User: How can an antibody cover a surface that mixes aromatic and aliphatic side chains with charges of both signs? The target is a bacterial DUF4265 domain-containing protein.

Target: MKRPYTIVQRNDYKLTIYHGITPLDCDNDNVDVQVTFPGGENFSAVFFTLRNIKTLMKRYKKTGECSGGLYFWASNMIIVERLNEKTLCETIDNLLAEGEFGRVFSKDEELEDIAPR

Starting Fv: VH: EVQLVQSGAEVKKPGASVKVSCKASGYTLTEYNMHWVRQAPGQGLEWIGGIIFPLDITFYRRKFQGRVTMTADTSTSTVYMELSSLRSEDTAVYYCARDGKDEDDLGPYWGQGTLVTVSS VL: DVQVTQSPSSLSASVGDRVTITCRSSQSPSYSKIEVFLSWYLHKPGKAPQLLILEASKRASGVPDRFSGSGSGTDFTLTISSLQPEDFATYYCQQSFHHRLTFGQGTKVEIK

Predicted starting complex, target first:
Amino acid sequence: MKRPYTIVQRNDYKLTIYHGITPLDCDNDNVDVQVTFPGGENFSAVFFTLRNIKTLMKRYKKTGECSGGLYFWASNMIIVERLNEKTLCETIDNLLAEGEFGRVFSKDEELEDIAPR
Amino acid sequence: EVQLVQSGAEVKKPGASVKVSCKASGYTLTEYNMHWVRQAPGQGLEWIGGIIFPLDITFYRRKFQGRVTMTADTSTSTVYMELSSLRSEDTAVYYCARDGKDEDDLGPYWGQGTLVTVSS
Amino acid sequence: DVQVTQSPSSLSASVGDRVTITCRSSQSPSYSKIEVFLSWYLHKPGKAPQLLILEASKRASGVPDRFSGSGSGTDFTLTISSLQPEDFATYYCQQSFHHRLTFGQGTKVEIK
């Protein structure tokens, strides 16, 4: 049995994809990821398809979450057209190349120990 | 046959440090993640942290961050957990536990436990 | 860190009884796939913990059919359909999240 995550080795980092026990639905899903750099720094974000956000907001209307679907939010959210390994890697590579990675991804220790200024 | 053999019991004073070892045999150390769990007298199980070998990183429970260090020596197939600034509430049995590789949990392989007593 | 709360803290039962233990994860929001990271353990004094259930509902190798797990979202249940003498122990649920693990506080199952 496979682990509920996959680690993809890239030249500059390791990508951990927390896909669970079923394959990702490339059109309608979300997935948590971590990016680990040489030296051990570790960063987290969550990827959504736009369709998945619609699906979740419709569900929230029934469950009452987020004021019955008035809004949707997630920390460190990235929205992609399709959700697969290729899109994850290309998105992360581009965020790194443009210097935007640290504005989107949060360092794991920062996520657990955020203090207001 | 997979075995995890831990170092012997320790008695420490408050403010000291303790380093517990866990020697693995019957498999290649870096093929499986290694975790540390403790149980204080009359308390439940508490995860302390773990080494995730594929990532070459260690994750710690937040309350231990800054006081615990976990390391591995692949040449001796041994992992270590060092806990510093000891307090009386750190008195516990400390276990190393290997994950199942094909499972996301601690699996069936645990060390025998190491009693650490912190007394003033 | 994810918080995991068990209920009850202890219970008394007789051999043959059906026993149900619940576990609630503080994981929010509801879009997370947390059930794949939920496990159940049995622990007896002087012995290492024993894995019973993984992925919320899958029995570990060698675990008898009387043990079953269920649940999704934030609420999970371990059921022992007919309690046996060897089942008097403390039971823990355990949640993982991004390689960090959390145990519930435990449920002690005692002879009535």

Advisor: It has to bury the oily groups while leaving the polar ones partnered. Here, structures and effects on binding are all computed, not measured. Numbering runs sequentially along each chain, and residues without VH or VL belong to the target. Each mutant is built on the reference, the best design so far.

User: VH Phe59 grazes Gln34, Asn42 and Asp108, while VL Val36 rests against Pro4, Gly20 and Ile21. Is VH F59L + VL V36I predicted to be the better binder?

Advisor: No, it is predicted to be comparable, so the start remains the reference. The binder shifts, VH Leu59 has no steady partner, and VL Ile36 keeps Pro4 and Gly20. The lost contacts seem minor.

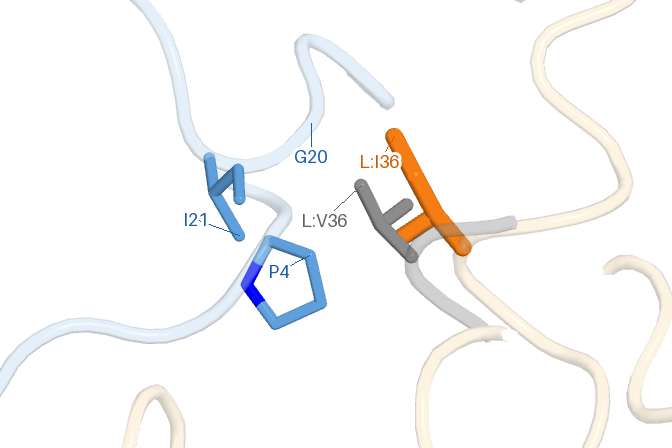
VL V36I is shown, old side chain gray and new orange, with target Pro4, Gly20 and Ile21 in blue. Dashes in these pictures mark polar contacts in a single prediction; a bond that most other predictions lack is treated as absent in the text.

User: VL Tyr31, in CDR-L1, nestles among Asn30, Phe48, Leu56, Phe72 and Ala74. How does VH F59Y + VL Y31H alter recognition?

Advisor: Predicted recognition worsens, and no reliable pose emerges. Histidine may be too small and polar for that largely hydrophobic pocket.

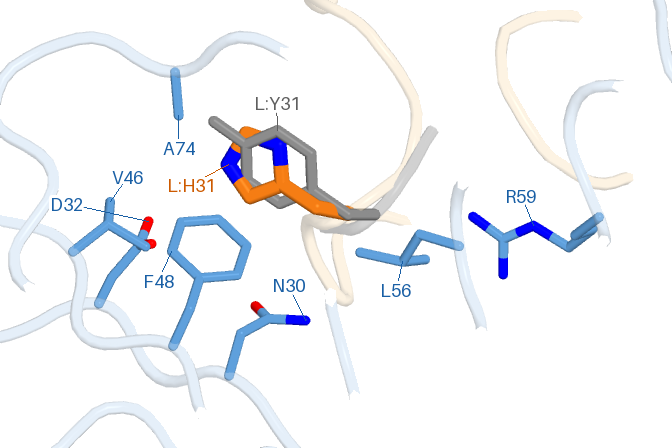
VL Y31H is shown with Phe48, Leu56 and Ala74.

User: VL His98, in CDR-L3, touches Tyr18 and Gln34 and hydrogen-bonds to Asp32. What's VL Y31H + VL H98F likely to do to binding?

Advisor: Likely diminish it. The modelled placement is uncertain, but phenylalanine cannot keep that hydrogen bond, which may compound a poorly filled pocket.

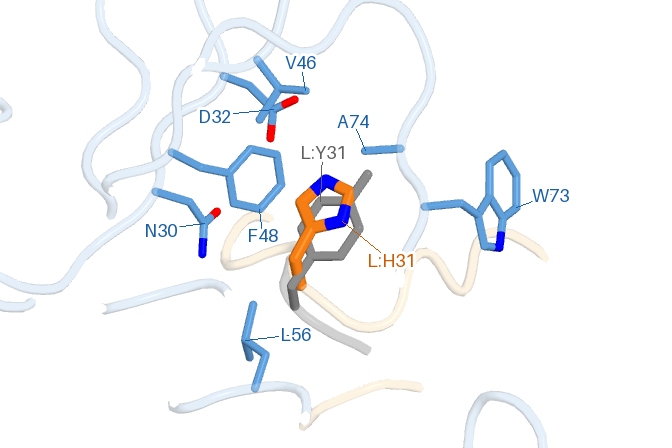
VL Y31H appears beside Asp32, Phe48 and Trp73.

User: VH Lys101 brushes Arg3, and VL Lys33 forms a salt bridge with Asp29. How does VH K101T + VL K33A compare with the reference in affinity?

Advisor: It is predicted to fall far short, with no dependable pose. Losing the salt bridge is a plausible cause, though neither mutation is isolated.

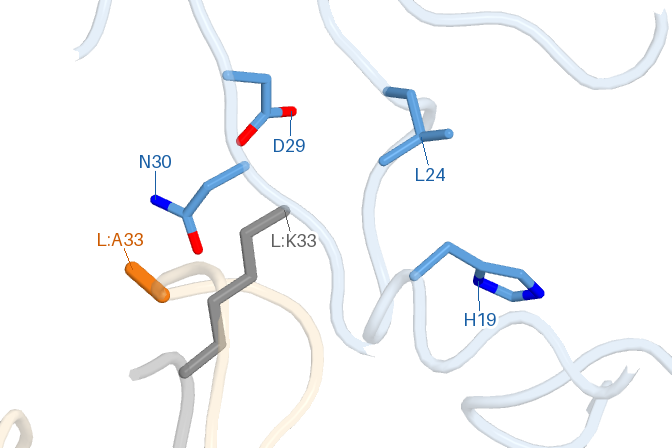
VL K33A is overlaid on the reference pose near His19 and Asp29.

User: In CDR-H2, VH Pro54 touches Ile7 and makes a backbone hydrogen bond to Lys14; VH Ile57 lies against Gly40 and Asn42. Is binding preserved in VH P54E + VH I57S?

Advisor: Preserved and greatly improved, by prediction, so this mutant becomes the reference. VH Glu54 keeps proline's contacts, VH Ser57 hydrogen-bonds to Asn42 and the Gly40 backbone, and VH Phe59 settles against Gln34 and Asn42. A small hydroxyl probably suits this polar spot, although either mutation could drive the gain.

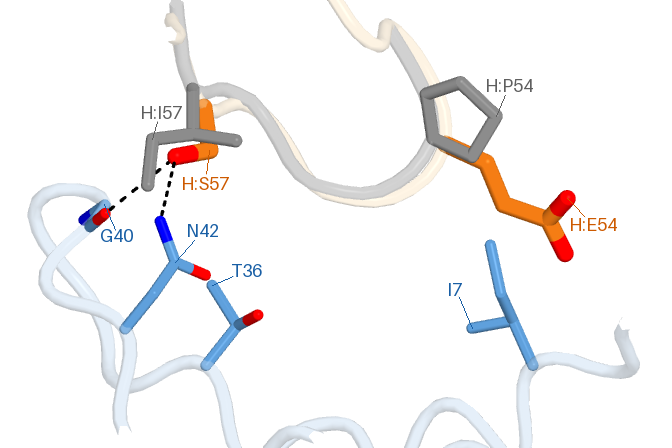
VH P54E + VH I57S is shown with Ile7, Gly40 and Asn42.

User: VH Glu54 now meets Ile7 and Lys14, and VL Tyr31 still fills its pocket. Is VH E54Y + VL Y31T predicted to bind better?

Advisor: No, predicted far worse, without a trustworthy pose. Threonine probably cannot fill the space the ring leaves.

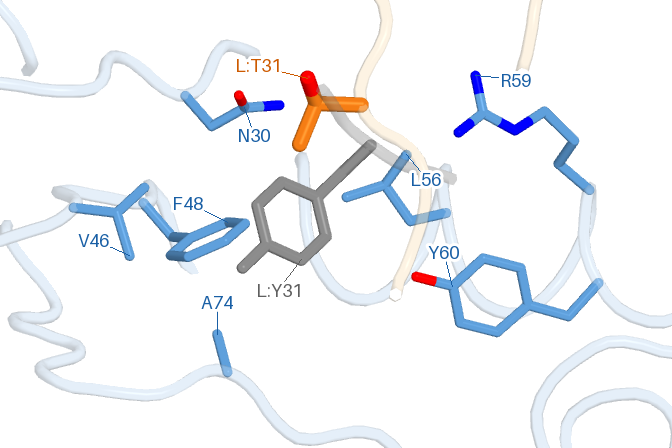
VL Y31T appears among Val46, Phe48 and Leu56.

User: VH Phe59 contacts Gln34 and Asn42, while VL Lys33 holds Asp29 and the His19 backbone. How does VH F59Y + VL K33F change recognition?

Advisor: Modelled recognition worsens. VH Tyr59 hydrogen-bonds to Gln34 and touches Leu111, but VL Phe33 only skims Asn30, and the shifted binder loses Gly40 from VH Ser57. The missing lysine charge is again a suspect.

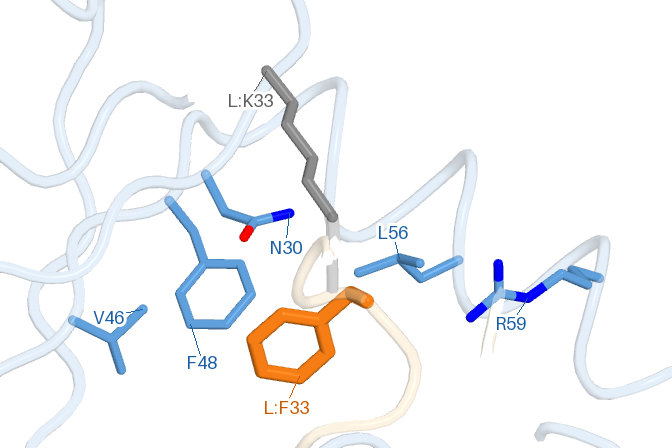
VL K33F is shown near Asn30 and Phe48, with the old binder overlaid on the new pose.

User: VH Leu55 leans on Ile7, Lys14 and Thr36; VL His99 touches Tyr5 and hydrogen-bonds to Tyr18. What should VH L55E + VL H99F do to binding?

Advisor: The prediction is a large drop. VH Glu55 hydrogen-bonds to Thr16 and Thr36, and VL Phe99 contacts Tyr5, Thr16 and Tyr18, but the pose moves, breaking the bonds from VH Glu54 to Lys14 and VH Ser57 to Gly40. Burying a carboxylate may cost more than its new bonds repay.

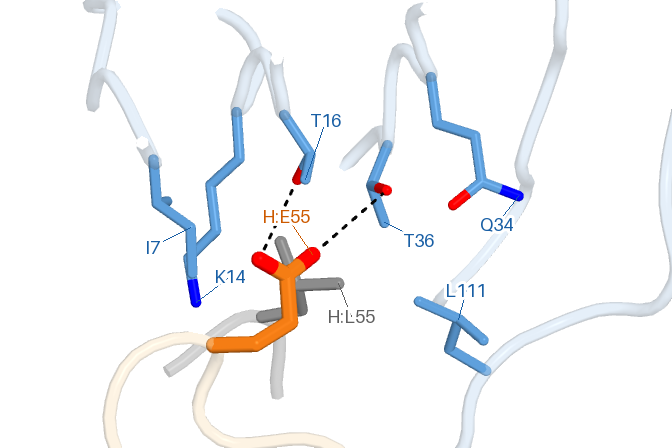
VH L55E appears with Ile7, Lys14, Thr16 and Thr36.

User: VH Glu54 sits on Ile7, and VH Ser57 bonds to Gly40 and Asn42. How does the affinity of VH E54W + VH S57N compare?

Advisor: It falls far short in prediction and cannot be placed with confidence. The larger side chains may crowd CDR-H2.

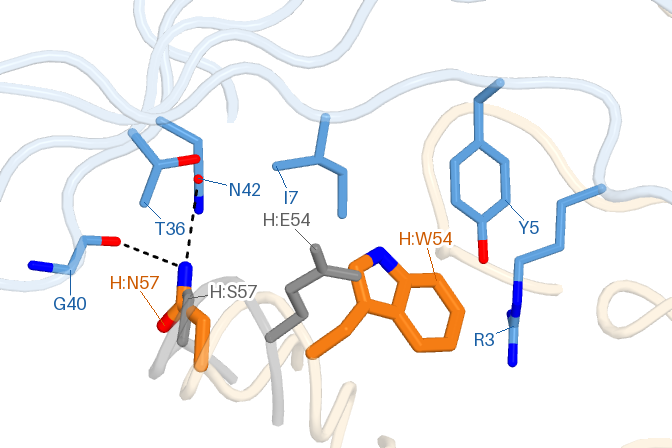
VH E54W + VH S57N is shown with Ile7, Gly40 and Asn42.

User: VH Gly100 scarcely reaches Arg3, while VH Glu54 contacts Ile7 and Lys14. Does VH E54N + VH G100E preserve binding?

Advisor: No, predicted binding is reduced. VH Asn54 keeps those contacts, VH Glu100 finds no lasting partner, and VH Asn33 loses a hydrogen bond to Tyr5. Replacing glycine might strain CDR-H3, but the contacts leave the cause unclear.

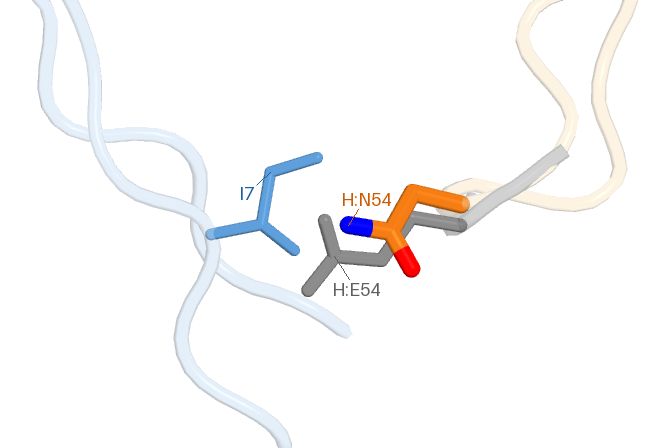
VH E54N appears beside Ile7.

User: VL Arg100 forms a salt bridge with Asp108 and touches Glu110. With the Ile7 contact also mutated, is VH E54R + VL R100S predicted to bind better?

Advisor: No, predicted much worse, with no credible pose. Removing the bridge could hurt, as could placing a positive charge near Lys14.

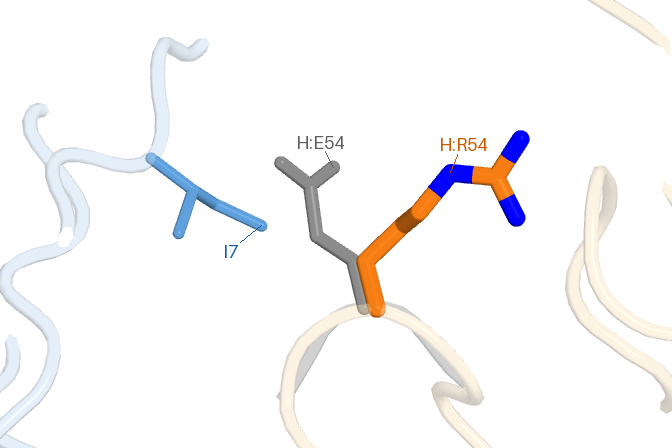
VH E54R is overlaid on the reference pose beside Ile7.

User: VL Tyr31 occupies the Phe48 pocket, and VL Glu55 touches Ile21. How does VL Y31W + VL E55Q affect recognition?

Advisor: Predicted recognition is about unchanged, and the reference stays. VL Trp31 contacts Val46, Phe48, Leu56, Phe72 and Ala74, while VL Gln55 grazes Met1 and Ile21. The pocket apparently accepts another large aromatic.

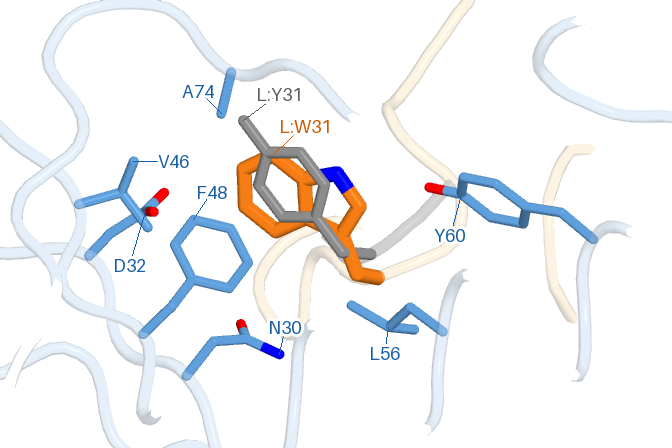
VL Y31W is shown among Val46, Phe48, Leu56 and Ala74.

User: VH Asp56 brushes Lys14 and Gly40, and VL Arg100 pairs with Asp108. What's the likely effect of VH D56Q + VL R100H?

Advisor: Weaker binding is expected. VH Gln56 stays peripheral, while VL His100 trades the salt bridge for a hydrogen bond to Glu112. Mostly neutral histidine probably suits this acidic stretch less well.

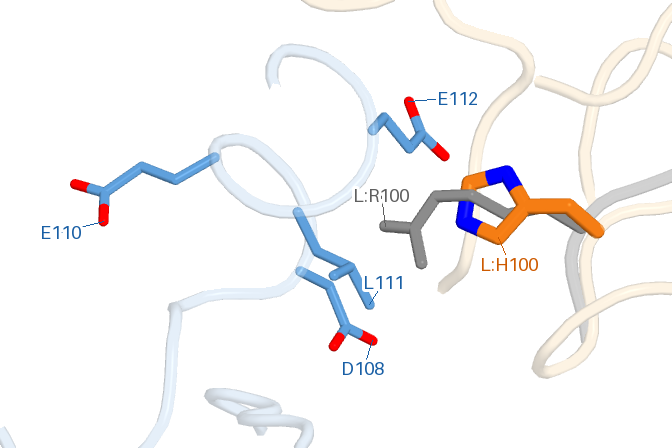
VL R100H appears with Asp108, Glu110 and Glu112.

User: VH Lys101 now lies against Arg3 and bonds to it through the backbone; VL His99 contacts Tyr5 and Tyr18. How does VH K101F + VL H99F compare in affinity?

Advisor: It is predicted to outperform the reference, and replaces it. VH Phe101 keeps the Arg3 contacts and adds Met1, while VL Phe99 gives up the Tyr18 hydrogen bond but spans Tyr5, Thr16 and Tyr18. Broader nonpolar contact probably helps, though the credit cannot be divided. This also suggests VH L55E was the liability in the earlier pairing.

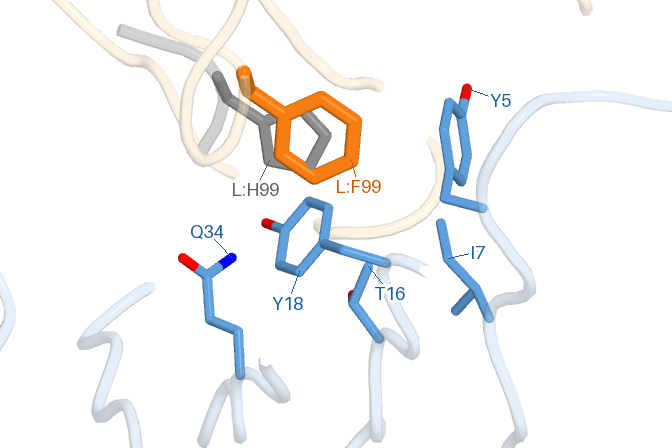
VL H99F is shown with Tyr5, Thr16 and Tyr18.

User: Beside VL Phe99 on those tyrosines, VL His98 touches Tyr18 and hydrogen-bonds to Asp32 and Ser44. Is binding preserved in VL H98W + VL F99S?

Advisor: No, predicted binding is sharply reduced. The binder shifts, VL Trp98 keeps only Tyr18, and VL Ser99 makes no stable contact. CDR-L3 seems to lose its polar anchor and aromatic packing together.

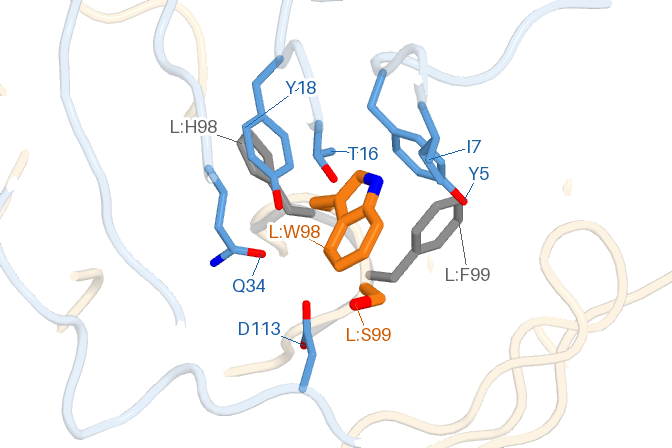
VL H98W + VL F99S appears near Tyr5 and Tyr18, with the old binder overlaid on the new pose.

User: VL Glu55 now hydrogen-bonds to Thr22 and the Ile21 backbone, while VL Arg100 hardly reaches Asp108. Is VL E55R + VL R100K predicted to bind better?

Advisor: No, predicted comparable, so neither mutation is kept. In a shifted pose, VL Arg55 rests on Ile21 and VL Lys100 has no steady partner. The contacts do not explain why losing those bonds costs so little.

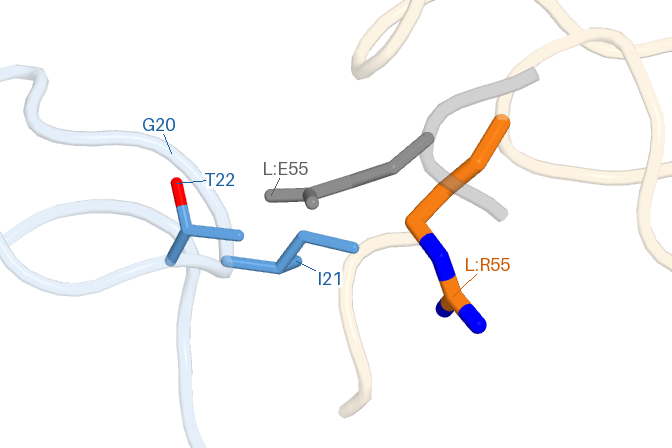
VL E55R is shown with Gly20, Ile21 and Thr22.

User: Which design comes out best?

Advisor: The one carrying VH P54E + VH I57S + VH K101F + VL H99F. It is predicted to bind far better than the start, with a moderately confident interface.

Its sequence: VH: EVQLVQSGAEVKKPGASVKVSCKASGYTLTEYNMHWVRQAPGQGLEWIGGIIFELDSTFYRRKFQGRVTMTADTSTSTVYMELSSLRSEDTAVYYCARDGFDEDDLGPYWGQGTLVTVSS VL: DVQVTQSPSSLSASVGDRVTITCRSSQSPSYSKIEVFLSWYLHKPGKAPQLLILEASKRASGVPDRFSGSGSGTDFTLTISSLQPEDFATYYCQQSFHFRLTFGQGTKVEIK

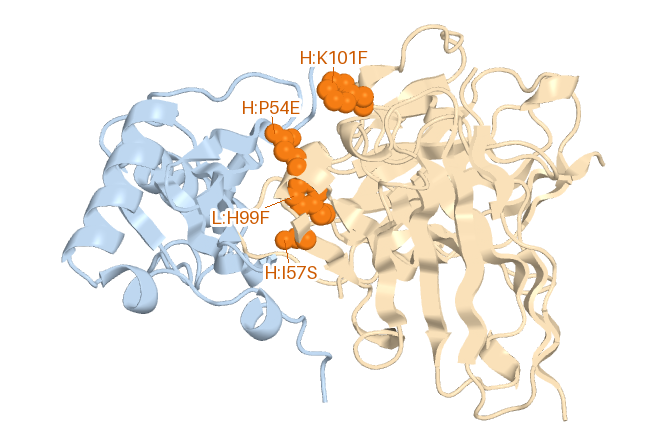
The whole complex shows the target in pale blue, the binder in pale orange and side chains that differ from the start as orange spheres.

User: What does this target want from a binder?

Advisor: The predictions favor a large aromatic at VL 31 for the Phe48 pocket, and phenylalanines at VL 99, over Tyr5 and Tyr18, and VH 101, against Met1 and Arg3. They favor polar partners around these: VL Lys33 for Asp29, VL His98 for Asp32 and Ser44, and probably a positive charge at VL 100. In CDR-H2, they prefer VH Glu54 and VH Leu55 against Ile7, with small VH Ser57 bonding to Gly40.

Mutants fare worse in prediction when they shrink VL 31, remove the VL 33 charge, replace VL His98 with a larger ring, charge VH 55, or put an aromatic or arginine at VH 54. Because the mutations come in pairs, each single-position preference remains an inference.